The binder covers a largely helical surface of a DUF968 domain-containing protein from Hyphomicrobiales, where a hydrophobic patch lies beside a short, charged loop. The binder is an antibody Fv. All structures and changes in binding described here are predictions, not measurements.

Target sequence: MGFAVNRPSTAFSLSPTDRKRPAKKDADYLKWLHELPCVVTGVRPVDPAHVSYADPRYGKRERGKSEKADDRWAVPLCRAEHDKQHSMDERAYWQSVGIDPLQVALAIYGVKGDNTMAEIIIRNARQKP

Starting binder: VH: QVQLVQSGAEVKKPGASVKVSCKASGYDFRFHPISWVRQAPGQGLEWMGVIVTGFFADYAQKLQGRVTMTTDTSTSTAYMELRSLRSDDTAVYYCARFQPSKNDVWGQGTTVTVSS VL: DIQMTQSPSSLSASVGDRVTITCRASEDISRKISWYQQKPGKAPKLLIYAASKLQTGVPSRFSGSGSGTDFTLTISSLQPEDFATYYCQQTYGIRTFGQGTKLEIK

Computed backbone of the complex, before any changes:
């Protein structure tokens, strides 16, 4: 009979929730996004645009400005809009175009590989006020 | 385990409406659309539409104007309402979890009988 | 809409037989087709997706093949539980089903 001696490890004030985890990769998803039209303009070609900010409605945690989000939180943007997004605050950009990119990313990822459904989702997102 | 459980059978008169529920469990309802498919007696499967959970629905052209698909994410339930019922709307109505290139989980079906 | 035409409409077979069911699309749908089995009074059950990928829990005697417009579902050695109606569905565009193939005991 005896008690284990509990010593604080070399743990600092940091907890597991303070650590940044590596972004989850999905290279096939990012490749597939290139087949889709821009979520803002409907034009092609596009690049994947990762969304970093948090939204508890979708279970998404905040990522730092220079830190990539998980690949599932990417949406297709044409070069012009991607450049515009990079030139301003990320939330402000999406607010200015009237699109919830996290809702779009969640929906598009749910239909990964289905171009018909993804294009319907993108068209619906562009038509919302 | 993933399940879709539908509401019970309904008998309706022509001109009425019916609303079928489809309660999901065993997965995160927000991340998967729900397809609706019907089957008239002795007939094949007919795709009715899809609801992107918490977002919007897309309907078969034949049913445009008569059908509404909705979801309630707080109860993990999808709904399909068909209005202005006709006798040829008599069918078993199924919900199915949408996945890319497939519908992998199906509800048990809801029989709707439309008769005078 | 993309039309899916199944053949045959029905067939009779014995346990142990090799059975082939075909589906033709009205336009090129790549490999965007799925196959379902339905028993009387039951919901359809997914067998094959993306033309040839076997759904989890489906016996390996089921296989699918094809690309473009012509597709097949094959049951290599028919079992008593395989007597059912089979449907193809294209997933390239707005979903449509084939009319079904009823497989009966000879």
């Amino acid at each position: 009979m005896g008690f284990a001696v509990n010593r604080p490890s070399t743990a600092f004030s940091l907890s597991p929730t303070d650590r940044k985890r590596p972004a989850k990769k999905d290279a096939d998803y990012l490749k597939w996004l290139h087949e889709l039209p821009c979520v803002v303009t409907g034009v092609r070609p596009v690049d994947p645009a990762h969304v970093s900010y948090a939204d508890p409605r979708y279970g998404k945690r905040e990522r730092g400005k220079s830190e990539k989000a998980d690949d599932r939180w990417a949406v297709p943007l044409c070069r012009a809009e991607h450049d515009k997004q990079h030139s301003m605050d990320e939330r402000a950009y999406w607010q200015s175009v009237g699109i919830d990119p996290l809702q779009v990313a969640l929906a598009i990822y749910g239909v990964k590989g289905d171009n018909t459904m993804a294009e319907i989702i993108i068209r619906n997102a562009r038509q919302k006020p | 385990q993933v399940q879709l459980v539908q509401s019970g059978a309904e008998v309706k008169k022509p001109g009425a409406s019916v609303k079928v529920s489809c309660k999901a469990s065993g997965y995160d309802f927000r991340f998967h659309p729900i397809s609706w498919v019907r089957q008239a007696p002795g007939q094949g499967l007919e795709w009715m539409g899809v609801i992107v959970t918490g977002f919007f629905a897309d309907y078969a052209q034949k049913l445009q104007g008569r059908v509404t698909m909705t979801t309630d994410t707080s109860t993990s339930t999808a709904y399909m309402e068909l209005r202005s019922l006709r006798s040829d709307d008599t069918a078993v109505y199924y919900c199915a979890r949408f996945q890319p290139s497939k519908n992998d989980v199906w509800g048990q079906g809801t029989t709707v009988t439309v008769s005078s | 809409d993309i039309q899916m035409t199944q053949s045959p409409s029905s067939l009779s077979a014995s346990v142990g037989d090799r059975v082939t069911i075909t589906c033709r699309a009205s336009e090129d749908i790549s490999r965007k087709i799925s196959w379902y089995q339905q028993k009387p009074g039951k919901a359809p059950k997914l067998l094959i997706y993306a033309a040839s990928k076997l759904q989890t829990g489906v016996p390996s005697r089921f296989s699918g093949s094809g690309s473009g417009t012509d597709f097949t579902l094959t049951i290599s050695s028919l079992q008593p539980e395989d007597f059912a109606t089979y449907y193809c569905q294209q997933t390239y565009g707005i979903r449509t089903f084939g009319q079904g193939t009823k497989l009966e005991i000879k």

Numbering runs sequentially along each chain, not by an antibody scheme. Binder residues carry VH or VL, and all others belong to the target.

At the start, CDR-H2 lies across the helices, with VH Phe55 against Gln103 and Ala107, and VH Phe56 against Ile120 and Ile121. VH Phe31 rests on Leu106, and VH Phe98 on Val111 and Met117. At the loop, VL Arg95 forms a salt bridge with Asp114. Each candidate is built on the best design so far, the incumbent, and compared with it.

## Candidate 1: VH 101

Given VH Ser101Leu, the binder is predicted to bind the target worse. This CDR-H3 serine has no steady contact, and leucine only grazes Gly113 and Asp114. A greasy side chain probably gains little beside an exposed carboxylate and may hinder its hydration. The starting design stays.

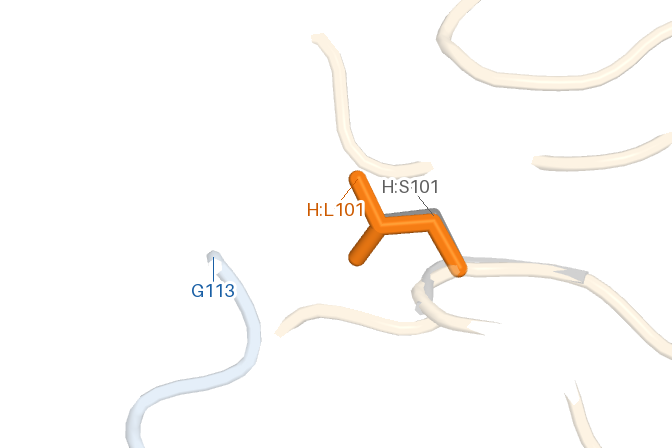
VH Ser101Leu near Gly113, with the old side chain gray, the new one orange and the target blue, as in all close-ups. Dashes in these pictures mark polar contacts in a single prediction; the discussion ignores those that don't recur across predictions.

## Candidate 2: Across the VH loops

VH Arg30Val + VH Val52Trp + VH Phe98Trp + VH Ser101His makes predicted binding far worse. In the incumbent, VH Arg30 hydrogen-bonds to the Arg57 backbone, VH Val52 skims the helices, and VH Phe98 sits on Val111 and Met117. The mutant cannot be placed reliably. Two tryptophans may crowd the patch, but no single mutation can be blamed, and none is kept.

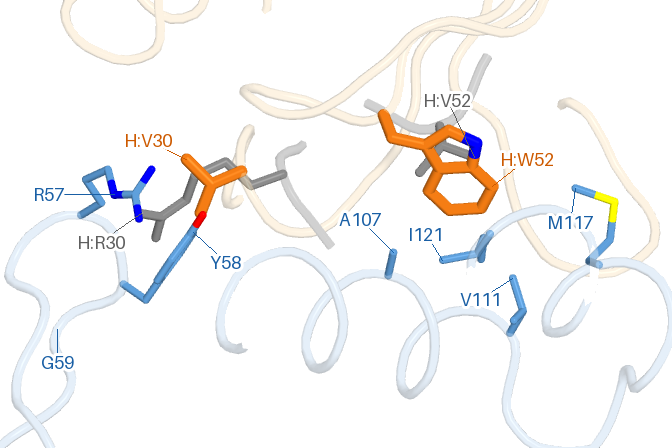
VH Val52Trp and VH Arg30Val, with target residues including Arg57, Ala107, Met117 and Ile121.

## Candidate 3: Two aspartates and a proline

The computed effect of VH Asp28Glu + VH Asp58Tyr + VH Pro100Asn is improved engagement. VH 28 stays out of steady contact, and VH Tyr58 meets Ile120 as the aspartate did. VH Asn100 only brushes Lys112, where proline lay against both Val111 and Lys112. Nearby, VH Pro33 settles onto Val111, VH Val52 onto Ile121, and VH Phe98 onto Asp114.

An aromatic ring should suit Ile120 better than a carboxylate does, though the credit cannot be divided. All three mutations pass into the new incumbent.

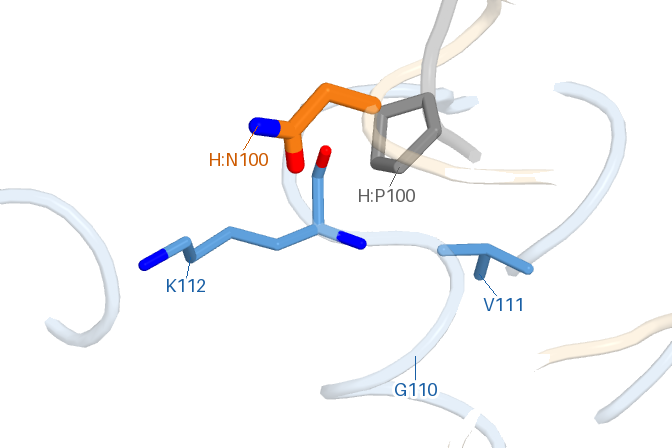
VH Pro100Asn beside Gly110, Val111 and Lys112.

## Candidate 4: Around the charged loop

The complex bearing VH Ser101His + VL Lys32Asn + VL Gly93His is expected to be far looser than the incumbent's. In the incumbent, VH Ser101 now hydrogen-bonds to Asp114, VL Lys32 bonds to the Gly113 backbone, and VL Gly93 just reaches Thr116. The mutant has no dependable pose, so lost hydrogen bonds and crowding remain guesses. It is set aside.

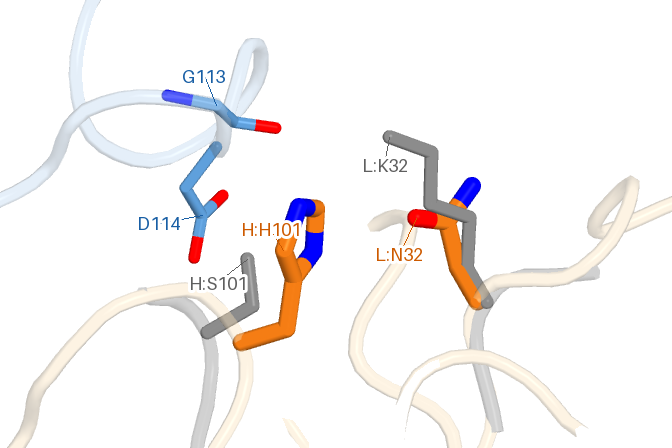
VH Ser101His and VL Lys32Asn near Gly113 and Asp114, with the candidate laid onto the earlier design's pose.

## Candidate 5: CDR-H3 and CDR-L3

Consider VH Phe98Leu + VH Gln99Asp + VL Arg95Tyr. It is predicted to hurt binding badly. Leucine makes only glancing contact where phenylalanine covered Val111, Asp114 and Met117, and VH Asp99 scarcely reaches Gly110. VL Tyr95 replaces the Asp114 salt bridge with a hydrogen bond and packing, and the pose shifts. Lost packing and lost charge pairing could both contribute, and the incumbent stands.

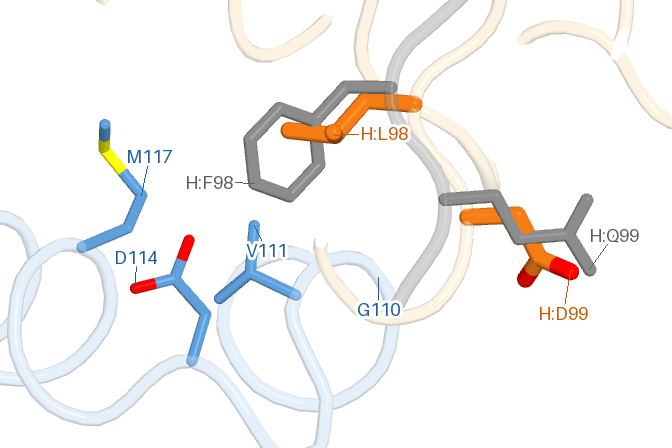
VH Phe98Leu and VH Gln99Asp with Gly110, Val111, Asp114 and Met117.

## Candidate 6: VH 101 in a new background

If this incumbent receives VH Ser101Leu, it is expected to bind worse. Leucine lies against Gly113 and Asp114 but gives up serine's hydrogen bond, while contacts elsewhere are both gained and lost. Leucine also fared worse when there was no steady bond to lose, which suggests a mismatch with this polar spot. Serine is retained.

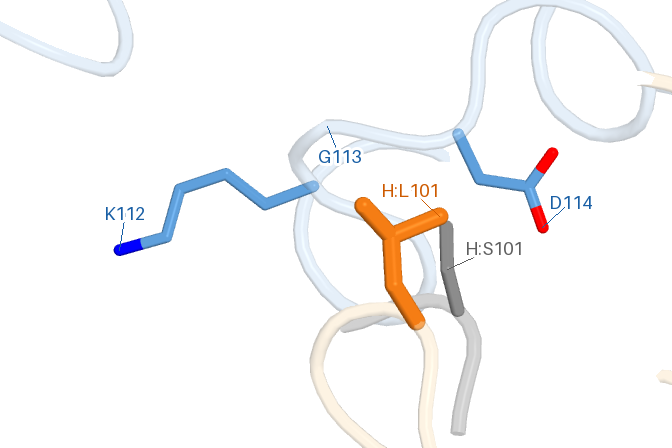
VH Ser101Leu beside Lys112, Gly113 and Asp114.

## Candidate 7: Three light contacts

VH Arg30Asp + VH Asn100Trp + VL Gly93Tyr makes modelled binding far worse. The original residues only skim Leu106, Lys112 and Thr116, respectively, yet the mutant cannot be positioned with confidence. The contacts do not explain the loss, although a light touch need not mean room for a large ring. Nothing carries forward.

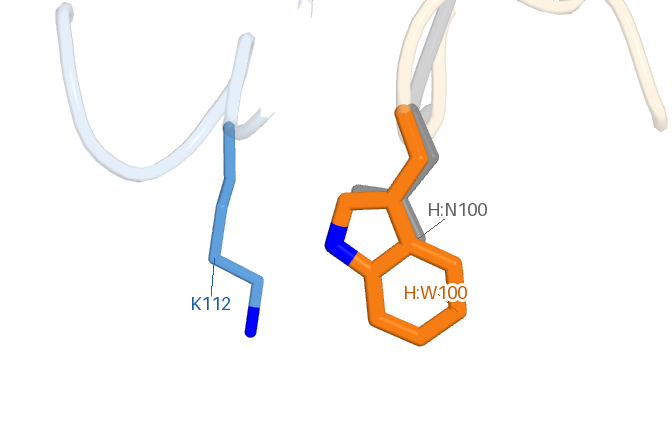
VH Asn100Trp near Lys112.

## Candidate 8: VL 95

The predicted effect of VL Arg95Tyr alone is sharply reduced engagement. The CDR-L3 tyrosine hydrogen-bonds to Asp114 and leans on it and Met117, but the salt bridge goes, and VH Phe98 loses Met117. In this background, a neutral ring apparently cannot make up for those losses. Arginine stays.

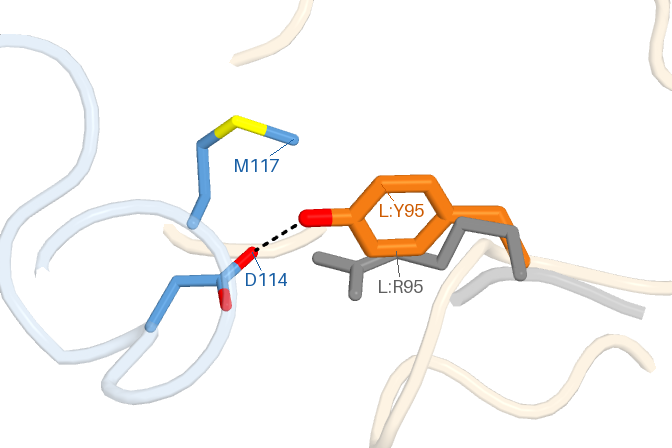
VL Arg95Tyr with Asp114 and Met117.

## Candidate 9: VH 55

With VH Phe55Tyr, the complex is predicted to be tighter. The CDR-H2 ring rests on Gln103 and Ala107 as before, while VH Pro33 loses its packing against Val111. A hydroxyl may suit the partly polar surroundings of Gln103, but no new hydrogen bond appears, so the contacts leave the gain unexplained. This becomes the incumbent.

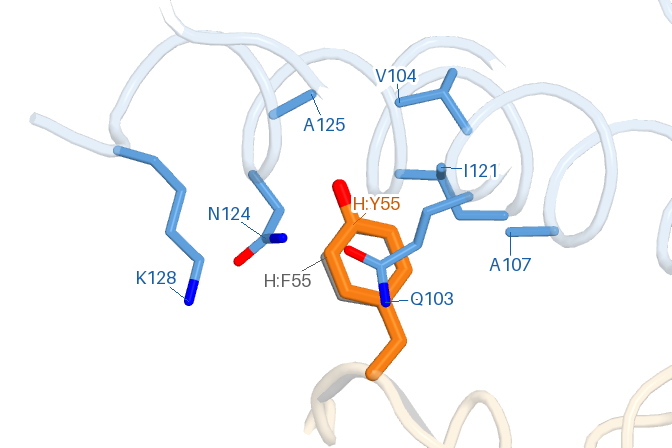
VH Phe55Tyr among target residues including Gln103, Ala107, Ile121 and Lys128.

## Candidate 10: CDR-H2 and VL 95

Now take VH Val52Arg + VH Tyr55Ser + VH Phe56Thr + VL Arg95Asn. It is expected to hurt binding severely. VH 52 and VH 55 lose their hold on the helices, and VH Thr56 merely grazes Asn124, leaving Ile120 and Ile121. VL Asn95 bonds to Thr116 in place of the Asp114 salt bridge, and the binder adopts a different pose. Stripping hydrophobic cover from the helices is a plausible cause, though not an isolated one. The candidate is dropped.

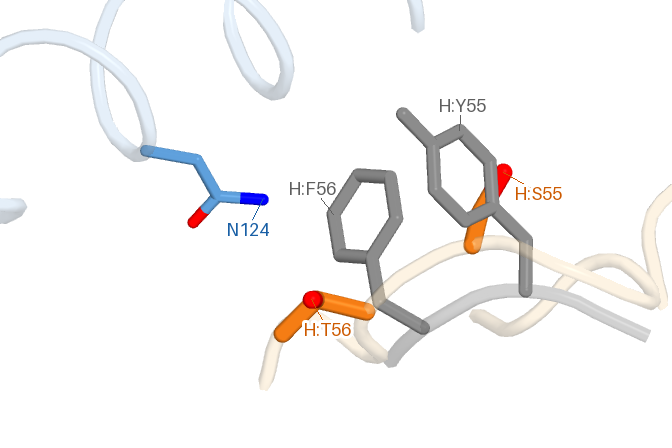
VH Tyr55Ser and VH Phe56Thr near Asn124, with the old binder laid onto the new pose.

## Candidate 11: VH 98

VH Phe98Leu leaves predicted binding about the same. Packing on Val111 and Met117 gives way to lighter contacts, and VH Ser101 loses its bond to Asp114. Meanwhile VH Pro33 closes onto Val111 and VH Asn100 onto Lys112, which may compensate. The ring seems dispensable here, but with no gain the incumbent keeps it.

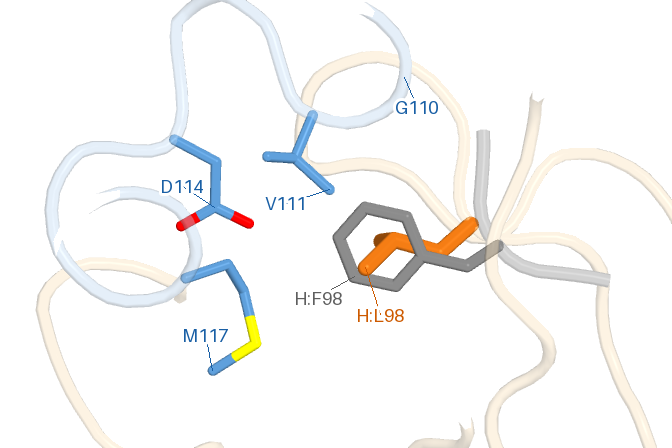
VH Phe98Leu among Gly110, Val111, Asp114 and Met117.

## Candidate 12: CDR-H1, CDR-H2 and CDR-L1

The modelled effect of VH Arg30Ile + VH Thr53Asn + VL Ser30Arg is reduced engagement. VH Ile30 lies against the target's Tyr58, which arginine only brushed. VH Asn53 gains a hydrogen bond to the Leu106 backbone, and VL 30 still has no steady partner. However, the pose shifts, VH Val52 leaves Ile121, and VH Ser101 loses its Asp114 bond, perhaps outweighing the additions. The incumbent remains.

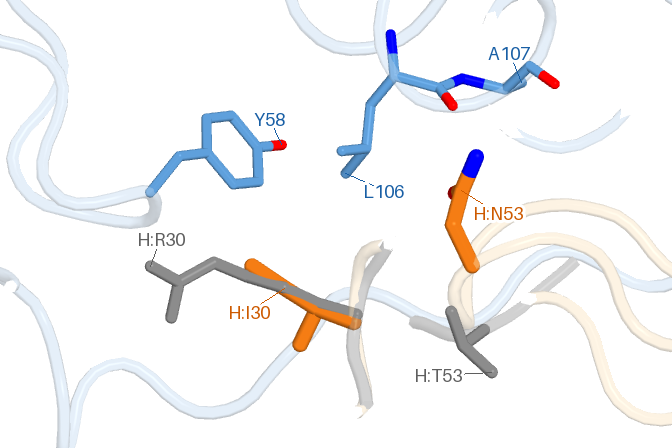
VH Arg30Ile and VH Thr53Asn near the target's Tyr58, Leu106 and Ala107, with the old binder laid onto the new pose.

## Candidate 13: VH 52, VH 53 and VL 95

The complex carrying VH Val52Ala + VH Thr53Asn + VL Arg95Tyr is expected to be much looser. Alanine keeps Ala107 but loses Ile121, asparagine reaches Leu106, and tyrosine again trades the salt bridge for a hydrogen bond and packing.

The shifted pose pairs VH Glu28 with Arg72 and brings VH Phe31 onto Trp73. It also pulls VH Phe98 off Val111 and VH Phe56 off Asn124, and breaks the VH Ser101 bond to Asp114. The gains apparently fall short, and the set is not adopted.

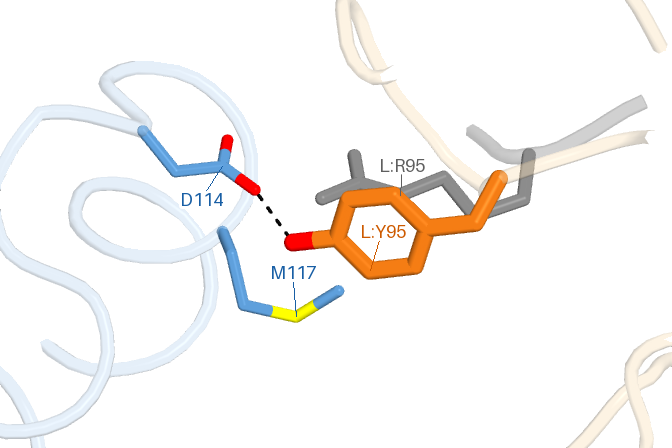
VL Arg95Tyr beside Asp114 and Met117.

## Candidate 14: VH 53

Turn to VH Thr53Asn by itself. It is predicted to hurt binding. Threonine has no steady contact, whereas asparagine rests on Leu106 and bonds to its backbone. The pose shifts as well, so accommodating the new bond may cost more than it returns in this background. Threonine stays.

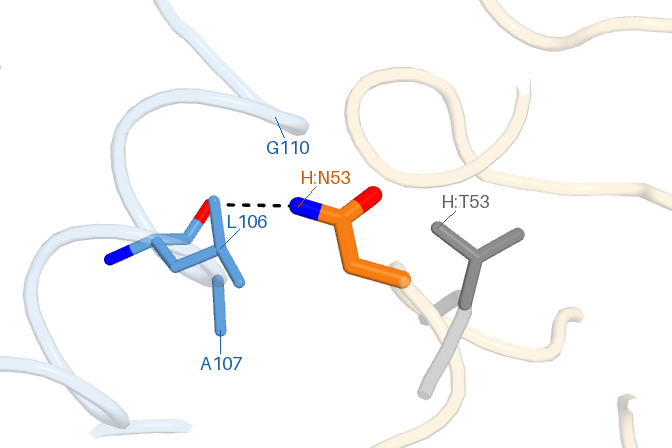
VH Thr53Asn near Leu106, Ala107 and Gly110, with the old binder laid onto the new pose.

## Candidate 15: VH 33, VH 52, VH 53 and VL 95

Given VH Pro33Ala + VH Val52Ala + VH Thr53Asn + VL Arg95Tyr, the binder is predicted to bind better. Where the CDR-H1 proline only grazed Gly110 and Val111, VH Ala33 forms a backbone-to-backbone hydrogen bond with Gly110. VH Ala52 keeps Ala107, VH Asn53 skims Leu106 and Ala107, and VL Tyr95 bonds to Asp114 while leaning on Met117. The pose shifts, again bringing VH Glu28 to Arg72 and VH Phe31 to Trp73.

Only VH Pro33Ala separates this from candidate 13, so it accounts for the reversal in this combination. Proline has no amide hydrogen to donate. Alanine supplies one and removes the ring, probably letting the shifted binder seat against the helix end. All four mutations are kept.

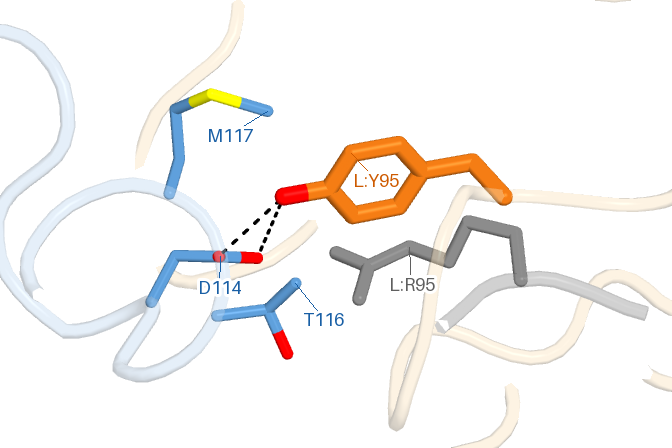
VL Arg95Tyr with Asp114, Thr116 and Met117.

## The resulting design

Candidate 15 is the best overall, with a confidently modelled interface and far better predicted binding than the start. It carries VH Asp28Glu + VH Pro33Ala + VH Val52Ala + VH Thr53Asn + VH Phe55Tyr + VH Asp58Tyr + VH Pro100Asn + VL Arg95Tyr.

Final binder: VH: QVQLVQSGAEVKKPGASVKVSCKASGYEFRFHAISWVRQAPGQGLEWMGVIANGYFAYYAQKLQGRVTMTTDTSTSTAYMELRSLRSDDTAVYYCARFQNSKNDVWGQGTTVTVSS VL: DIQMTQSPSSLSASVGDRVTITCRASEDISRKISWYQQKPGKAPKLLIYAASKLQTGVPSRFSGSGSGTDFTLTISSLQPEDFATYYCQQTYGIYTFGQGTKLEIK

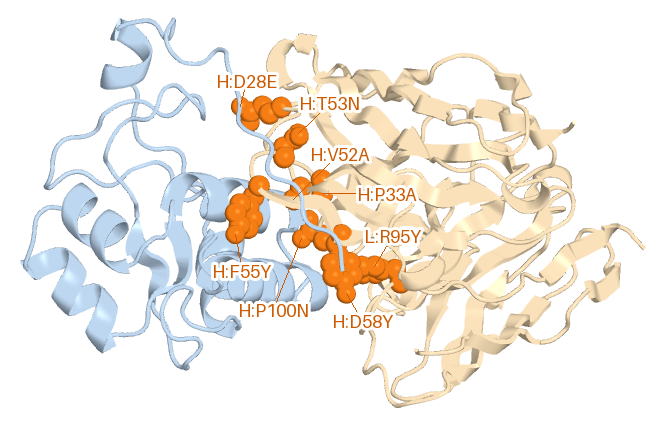
The whole final complex, with the target pale blue, the binder pale orange and side chains that differ from the start as orange spheres.

## What this target wants

The predictions favor aromatic cover on the helices: VH Phe31 against Trp73, Leu106 and Tyr109, VH Tyr55 against Gln103, and VH Phe56 and VH Tyr58 over Met117 and Ile120. Beside Val111, VH 98 accepted either phenylalanine or leucine where that swap was tested alone.

From Tyr109 to Thr116, they favor hydrogen bonds. VH Ala33, VH Gln99 and VH Asn100 engage the target's backbone, the small, polar VH Ser101 meets Asp114, and the VL Tyr92 backbone bonds to Thr116. Farther out, the acidic VH Glu28 pairs with Arg72.

The predictions disfavor leucine at VH 101, and combinations that strip hydrophobic side chains from CDR-H2 or add several bulky rings. While VH 33 is proline, they prefer arginine at VL 95 and threonine at VH 53. VL Tyr95 and VH Asn53 come out ahead only alongside alanines at VH 33 and VH 52, so those four are best treated as a set.